# A nanobody against a firefly S1 motif domain-containing protein

The target, an S1 motif domain-containing protein from Photinus pyralis (possibly a single domain of it): MDLNKSLQRINAIGNAVERTVIKVRDMEVGKIYEIEKIKAISTQYGRGIVCEIAGNASIFLPQRMVKEMEENVIDQLNNLRMGVVLNGFLKNDTPKVELITIGN

The starting nanobody: QVQLVESGGGLVQAGDSLRLSCAASGLTSSFKLMGWFRQAPGREREFVASIILSVDETYGTDSVKGRFAISRDNAKNTMYLQMNSLKPEDTAVYYCAASKDYSHGSANSYWGQGTQVTVSS

Co-folded model of the target and the binder:
């Protein structure tokens, strides 16, 4: 095991309280990221939707999806087993992100 | 001893349809995904579509949206890819995949040998 990577992880735990952000562009295409919780949050750029993923990670949804996700929709989704997936990119390099049902 | 065998590939003209089949054996109840990938010459293997085995929900890349449909027949342990309105850009080797987790790129992933689809203009 690389000691430098181990030290980096140890110090990140000691210095940070926040979840690790997985950028949409860095997602594995076609992989389902199982969602533990969907939350609406306030950011410096307005309302955002975050999907909390196993392993203390978070994925922020593209803003175009946020408009359709009122609190009642979020509550309904949180009663289901949901995943988030990157399906690829459009011609203009826009990532195609979807929420999908994986169980009840 | 999971085995995945693709069939149904061939040479067709633009606008034609093909149906690919993936015959699966050795799949246990622990499997979570099945799907299709393709690899064109000189390109990286790319995701086409998957089906979530617990709920039979499907998802797929936008480049084939509305033209390809993934489905399966649980009684025959067979997954299908219906390909309509084929374009020369769809020319590739098509691979069936199955996985015990929600990723096709892990040690829990299994792959077939592929079937060639060639679409002439």
């Amino acid at each position: 095991m690389d000691l430098n990577k181990s030290l980096q992880r140890i110090n990140a735990i000691g210095n940070a309280v926040e979840r690790t952000v997985i950028k949409v562009r860095d997602m594995e295409v076609g992989k389902i990221y199982e969602i533990e919780k969907i939350k609406a949050i306030s950011t410096q750029y307005g309302r955002g939707i975050v999907c909390e993923i196993a392993g203390n990670a978070s994925i922020f949804l593209p803003q175009r999806m946020v408009k359709e996700m009122e609190e009642n929709v979020i509550d309904q989704l949180n009663n289901l087993r949901m995943g988030v997936v990157l399906n690829g990119f459009l011609k203009n390099d826009t990532p195609k992100v979807e929420l999908i049902t994986i169980g009840n | 001893q999971v085995q995945l065998v693709e069939s149904g590939g061939g040479l067709v003209q633009a606008g034609d349809s093909l149906r690919l089949s993936c015959a699966a054996s050795g799949l246990t109840s622990s499997f979570k995904l099945m799907g299709w990938f393709r690899q064109a010459p000189g390109r990286e293997r790319e995701f086409v579509a998957s089906i979530i085995l617990s709920v039979d929900e499907t998802y797929g890349t936008d480049s084939v949206k509305g033209r390809f449909a993934i489905s399966r027949d649980n009684a025959k342990n067979t997954m299908y890819l219906q390909m309509n309105s084929l374009k020369p850009e769809d020319t590739a080797v098509y691979y069936c995949a199955a996985s015990k987790d929600y990723s096709h790129g892990s040690a829990n992933s299994y792959w077939g040998q592929g079937t060639q689809v060639t679409v002439s203009s």

The site combines strand residues of the target (V85, N87, K96, E98, I100, T101) with loop residues (E28 to I32, E34, I102 to N104). The nanobody's CDR2 lies against target I32, I100 and I102, its CDR3 runs past target E28, K31 and I32, and framework residues border them. Both chains are numbered sequentially, without an antibody numbering scheme.

Nothing here is measured experimentally: all structures and binding effects are computational predictions. Each variant is compared with the parent sequence, meaning the best design up to that point.

## CDR2 and the target stretch from I100 to I102

The first substitution is E57R, at a CDR2 glutamate that only grazes target T101. Predicted binding is improved, and this variant becomes the parent sequence. R57 lies against target I100 and hydrogen bonds to both the backbone and side chain of T101. Arginine probably suits the spot because its long stem can cover a hydrophobic residue while its tip donates hydrogen bonds.

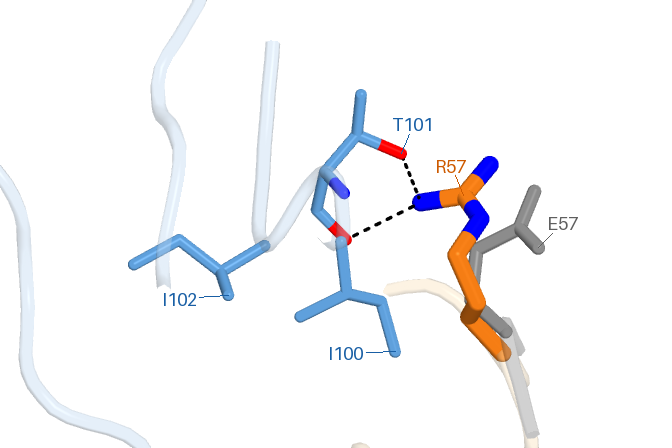
E57R beside target I100, T101 and I102, with the old side chain in gray, the new one in orange and target residues in blue. Throughout, dashed lines are the polar contacts of just the one model drawn; the discussion ignores those that don't recur across predictions.

Next, I52W is paired with R57M. Binder I52 nestles among target I32, I100 and I102, while R57 holds T101. Predicted affinity decreases sharply, and no reliable binding pose emerges. Tryptophan may be too large for the space among the isoleucines, and methionine cannot make arginine's hydrogen bonds. Either could be responsible.

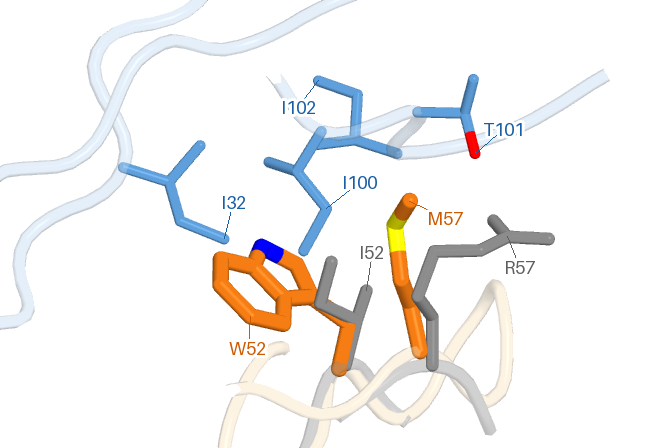
I52W and R57M laid onto the parent's pose, near target I32, I100, T101 and I102.

Another variant combines I52Y, Y59S, Y102D and S103K. Besides I52, it replaces Y59, which hydrogen bonds to the backbone of target G30 and contacts G30, I32, V85 and I100. In CDR3, Y102 pairs backbone to backbone with target I32 and rests on I32 and I102, while S103 hydrogen bonds to target E28 and touches K31. The set is computed to be highly unfavorable, leaving the nanobody's placement uncertain. Trading two aromatic rings for small polar groups plausibly strips the cover from a hydrophobic patch, though the four effects cannot be separated.

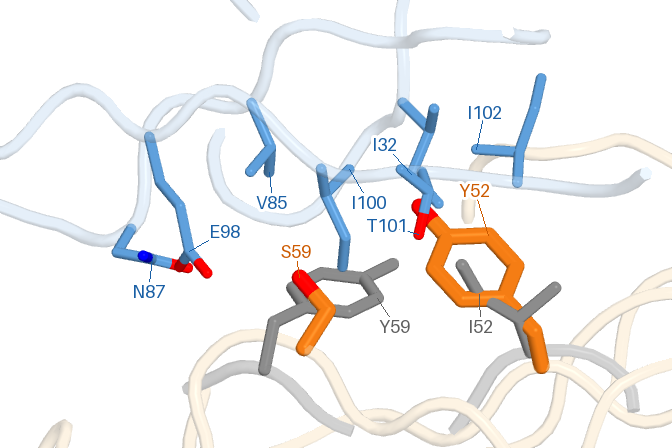
Y59S and I52Y laid onto the parent's pose, with target residues including I32, V85 and I100.

R57I, Y59H, S103H and G105H together alter the residues that hydrogen bond to target T101, G30 and E28. Binder G105 reaches E28 through its backbone. This variant ranks far worse and has no dependable pose. Isoleucine lacks arginine's polar tip, and histidine is shorter than tyrosine but bulkier than serine or glycine, so several polar contacts may fail at once.

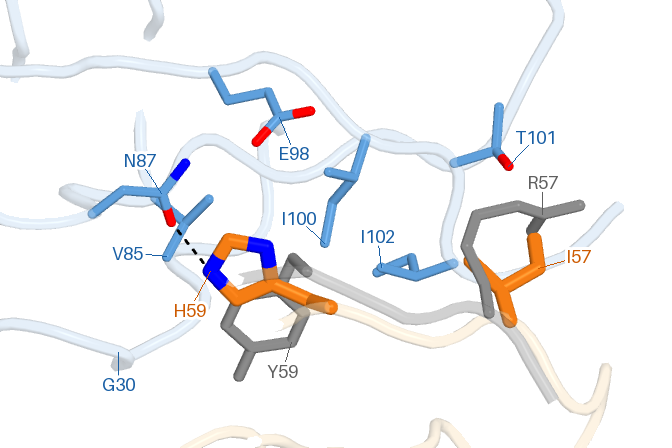
Y59H and R57I, with target residues including G30, V85, I100 and T101.

The next set is S54D, R57K, H104F and G105S. In the parent sequence, S54 has only marginal contact with target I102 and H104 brushes E28 and G30, while R57 and G105 bond to T101 and E28. The combination is predicted to be very harmful, with no well-defined complex. Lysine keeps the charge of arginine but not its broad hydrogen-bonding group, which may matter, although the other three changes are suspects too.

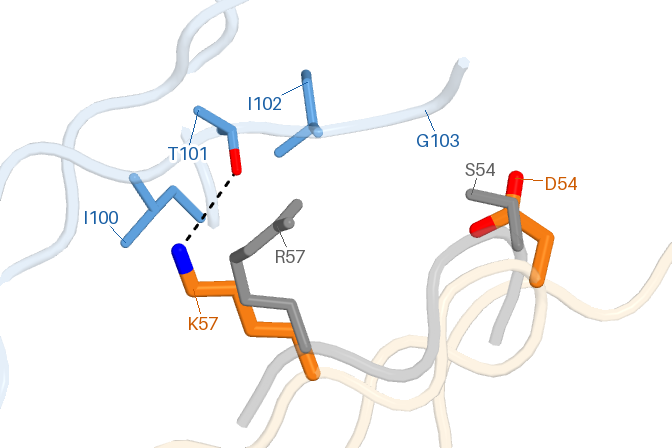
R57K and S54D beside target I100, T101, I102 and G103.

## The surface around target I32 and I102

Y102F removes just the hydroxyl from the CDR3 ring that rests on target I32 and I102. Predicted binding is essentially unchanged, so the parent sequence stays. F102 keeps both contacts and the backbone hydrogen bond to I32, suggesting that the hydroxyl contributes little here.

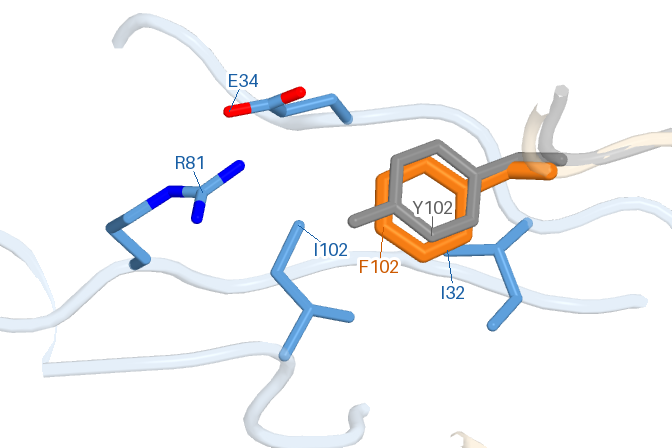
Y102F among target I32, E34, R81 and I102.

Y102F then appears together with V55W, which replaces a CDR2 valine touching target I102 and G103. Predicted affinity increases, and both substitutions are carried forward. W55 spreads across target T101 to N104 and hydrogen bonds to the backbone and side chain of T101, while F102 keeps the tyrosine's contacts. Nearby, R57 exchanges a hydrogen bond to T101 for a salt bridge with target E98, and binder I52 and D62 lose touch with target I100 and L90, respectively. Because Y102F alone is neutral, tryptophan is the likely source of the gain, offering both a broad surface and a ring NH donor.

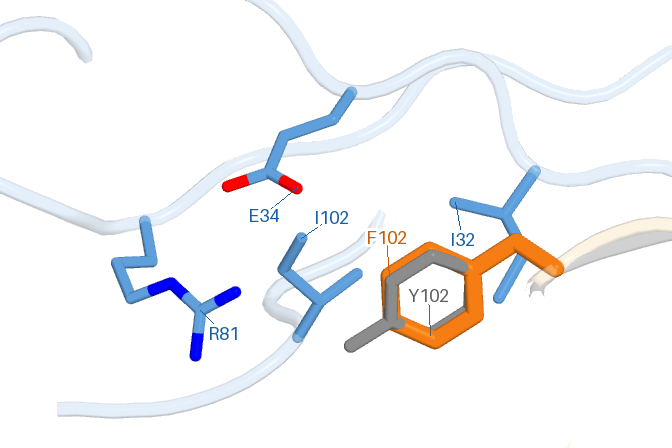
Y102F in the variant that also carries V55W, with target I32, E34, R81 and I102.

L33S and F102T shrink a CDR1 leucine that skims target G30 and I32, and the ring that covers I32 and I102. Predicted binding is greatly reduced, and the pose is unresolved. Threonine probably covers the two isoleucines poorly, but L33 might also help support the binding loops.

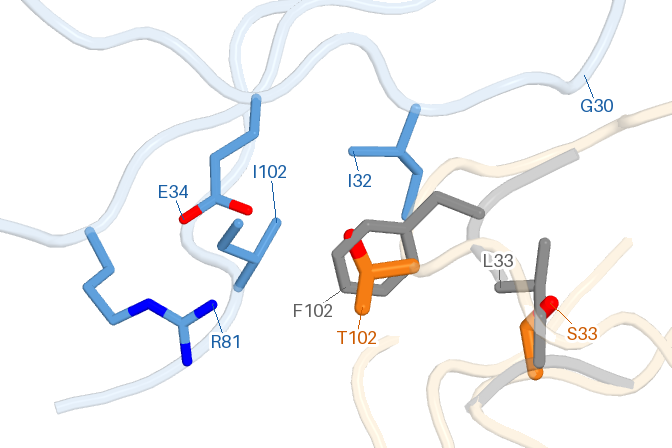
F102T and L33S laid onto the parent's pose, with target residues including G30, I32 and I102.

## CDR3 beside target E28, and its partners in CDR2

G105K adds a long, positive side chain to a residue whose backbone hydrogen bonds to target E28. It is predicted to be harmless but no better, and is not kept. K105 retains that bond and lies against E28 without forming a salt bridge. Elsewhere, R57 switches from target E98 back to T101, and binder G60 and T61 lose hydrogen bonds to target N87 and K96. A contact made through the backbone can apparently survive a much larger side chain.

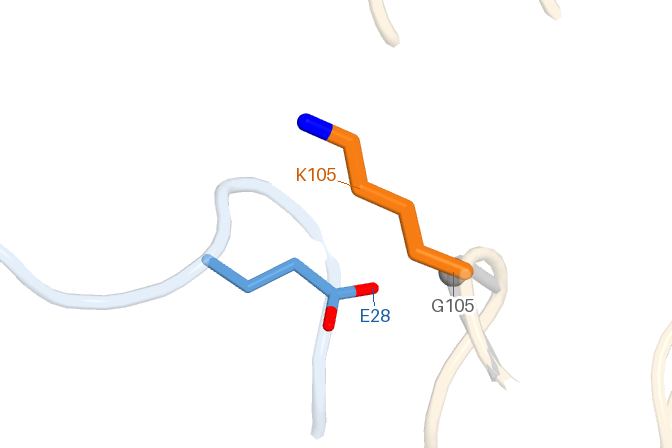
G105K next to target E28.

R57P, Y59N, F102L and S103V replace the salt bridge to target E98, the two rings flanking target I32, and the serine that bonds to E28. The result is computed to be strongly unfavorable, and the nanobody cannot be placed with confidence. Proline and valine have no side-chain hydrogen-bond donors, and asparagine and leucine offer less surface than the rings, so several losses probably add up.

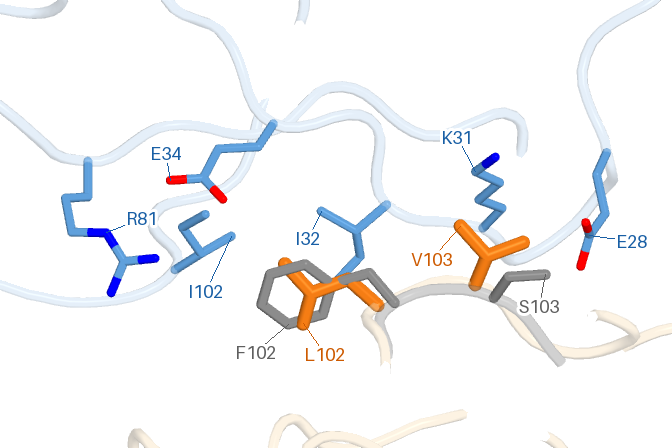
F102L and S103V laid onto the parent's pose, with target residues including E28, K31, I32 and I102.

The following variant carries S54N, D56G, H104Y and A107D. Of the original residues, only H104 has a persistent target contact in this parent, a hydrogen bond from its backbone to E28. The variant ranks better, and all four substitutions enter the parent sequence. Y104 makes the same backbone bond, the other three still have no lasting contact, and R57 trades target E98 for T101. These contacts do not explain the gain. A change in loop shape is possible, but no single substitution can be credited.

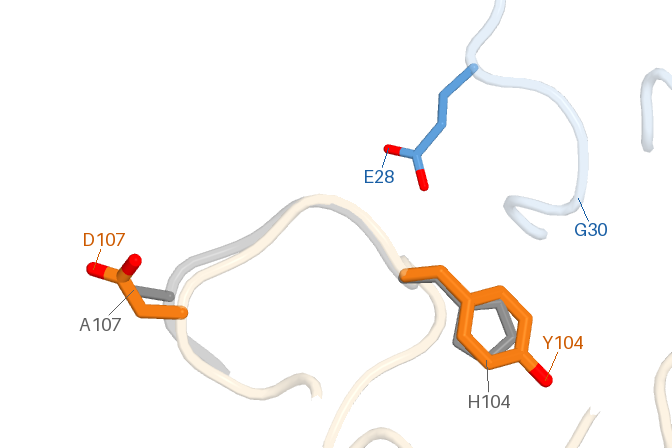
H104Y and A107D, with target E28 and G30.

Y104F deletes the hydroxyl from the tyrosine whose backbone bonds to target E28. Predicted affinity falls steeply. F104 loses that bond and only grazes target G30, and the wider interface shifts. Binder Y59 moves its hydrogen bond from target G30 to L86, W55 loses its bond to the T101 backbone, and binder K32 approaches the like-charged target R81. The hydroxyl may help hold CDR3 in position, although it has no identified bond to the target. The same chemical change thus has very different predicted effects at binder positions 102 and 104.

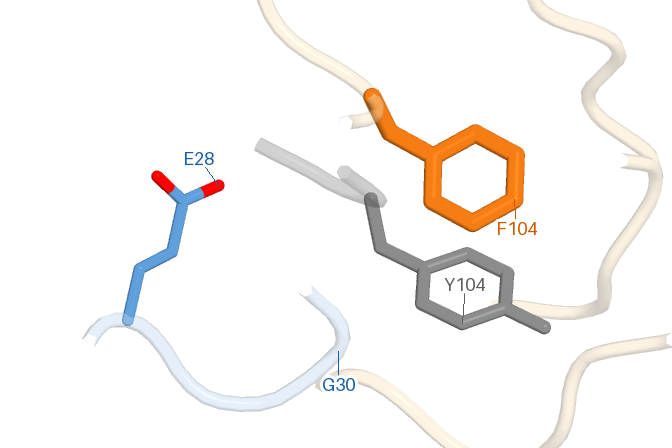
Y104F beside target E28 and G30.

Y104E and G105H change both residues whose backbones bond to target E28. The pair is predicted to be severely harmful, and no trustworthy pose is found. Glutamate removes the ring and brings a negative charge near E28, which could repel it, though histidine's share is unknown.

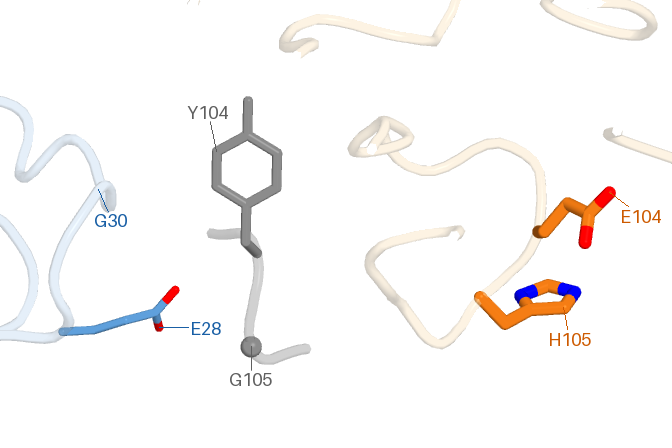
Y104E and G105H laid onto the parent's pose, near target E28 and G30.

Y104L puts a branched aliphatic side chain at the same E28-facing position. Predicted binding is much reduced, with no settled pose. Hydrophobic bulk seems insufficient here. Histidine and tyrosine, the two residues that appear in parent sequences, both combine a ring with a polar group.

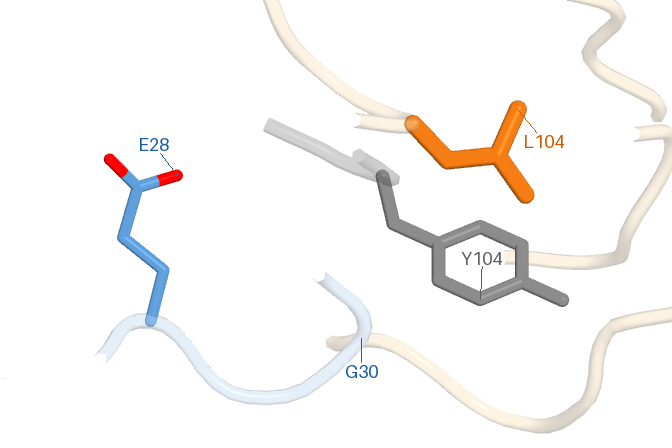
Y104L with target E28 and G30.

I52L, Y59F, F102A and S103G alter the three side chains gathered around target I32, along with the serine that bonds to E28. This variant ranks far worse and yields no convincing complex. The first two changes look conservative, yet Y59F removes the hydroxyl that probably bonds to target G30. The other two delete a ring and another hydroxyl, so the cause cannot be pinned to one position.

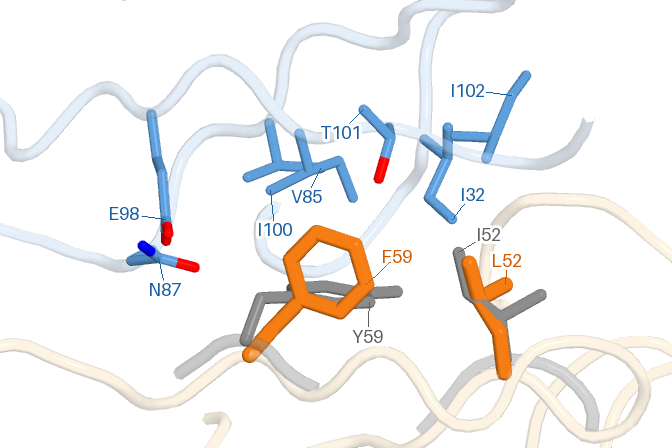
Y59F and I52L laid onto the parent's pose, with target residues including I32, V85, I100 and I102.

S103Y enlarges the serine that hydrogen bonds to target E28 and touches K31. It is computed to be unfavorable and is not kept. Y103 still touches K31, but its bond to E28 is gone, as are those from the backbones of binder Y104 and G105. Binder F47 also loses contact with target N87. Tyrosine probably holds its hydroxyl too far out and displaces the loop from E28.

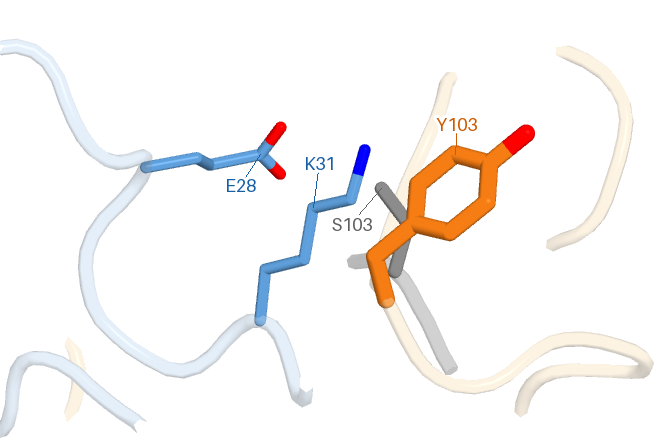
S103Y beside target E28 and K31.

## The whole interface

The best design carries S54N, V55W, D56G, E57R, Y102F, H104Y and A107D. It ranks far better than the starting nanobody, and its interface is predicted with confidence.

Its sequence: QVQLVESGGGLVQAGDSLRLSCAASGLTSSFKLMGWFRQAPGREREFVASIILNWGRTYGTDSVKGRFAISRDNAKNTMYLQMNSLKPEDTAVYYCAASKDFSYGSDNSYWGQGTQVTVSS

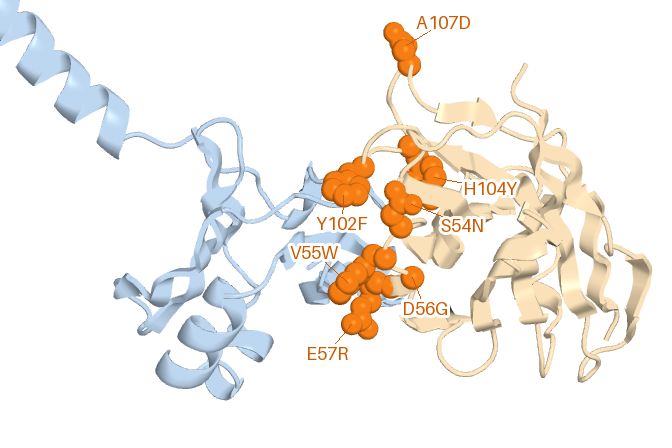
The final complex, with the target in pale blue, the nanobody in pale orange and side chains that differ from the start as orange spheres.

Against this target, the predictions favor a hydrophobic center edged with hydrogen bonds. Binder I52, Y59 and an aromatic ring at 102, either phenylalanine or tyrosine, cover target I32, I100 and I102, with Y59 also bonding to G30. Along target I100 to N104, they favor a broad tryptophan at binder position 55 and a long, hydrogen-bonding arginine at 57. Framework F47, G60 and D62 complete the interface at target V29, G30, N87 and K96.

At target E28, the predictions favor a small serine at binder position 103, followed by two residues that bond through their backbones. Position 104 does best with a polar ring, tyrosine in the best design, while 105 accepts glycine or lysine.

The clearest things to avoid are phenylalanine or leucine at 104 and a bulky tyrosine at 103. Replacing I52, Y59 or R57, or removing the ring at 102, also accompanies large predicted losses, but always alongside other substitutions, so the individual costs remain uncertain.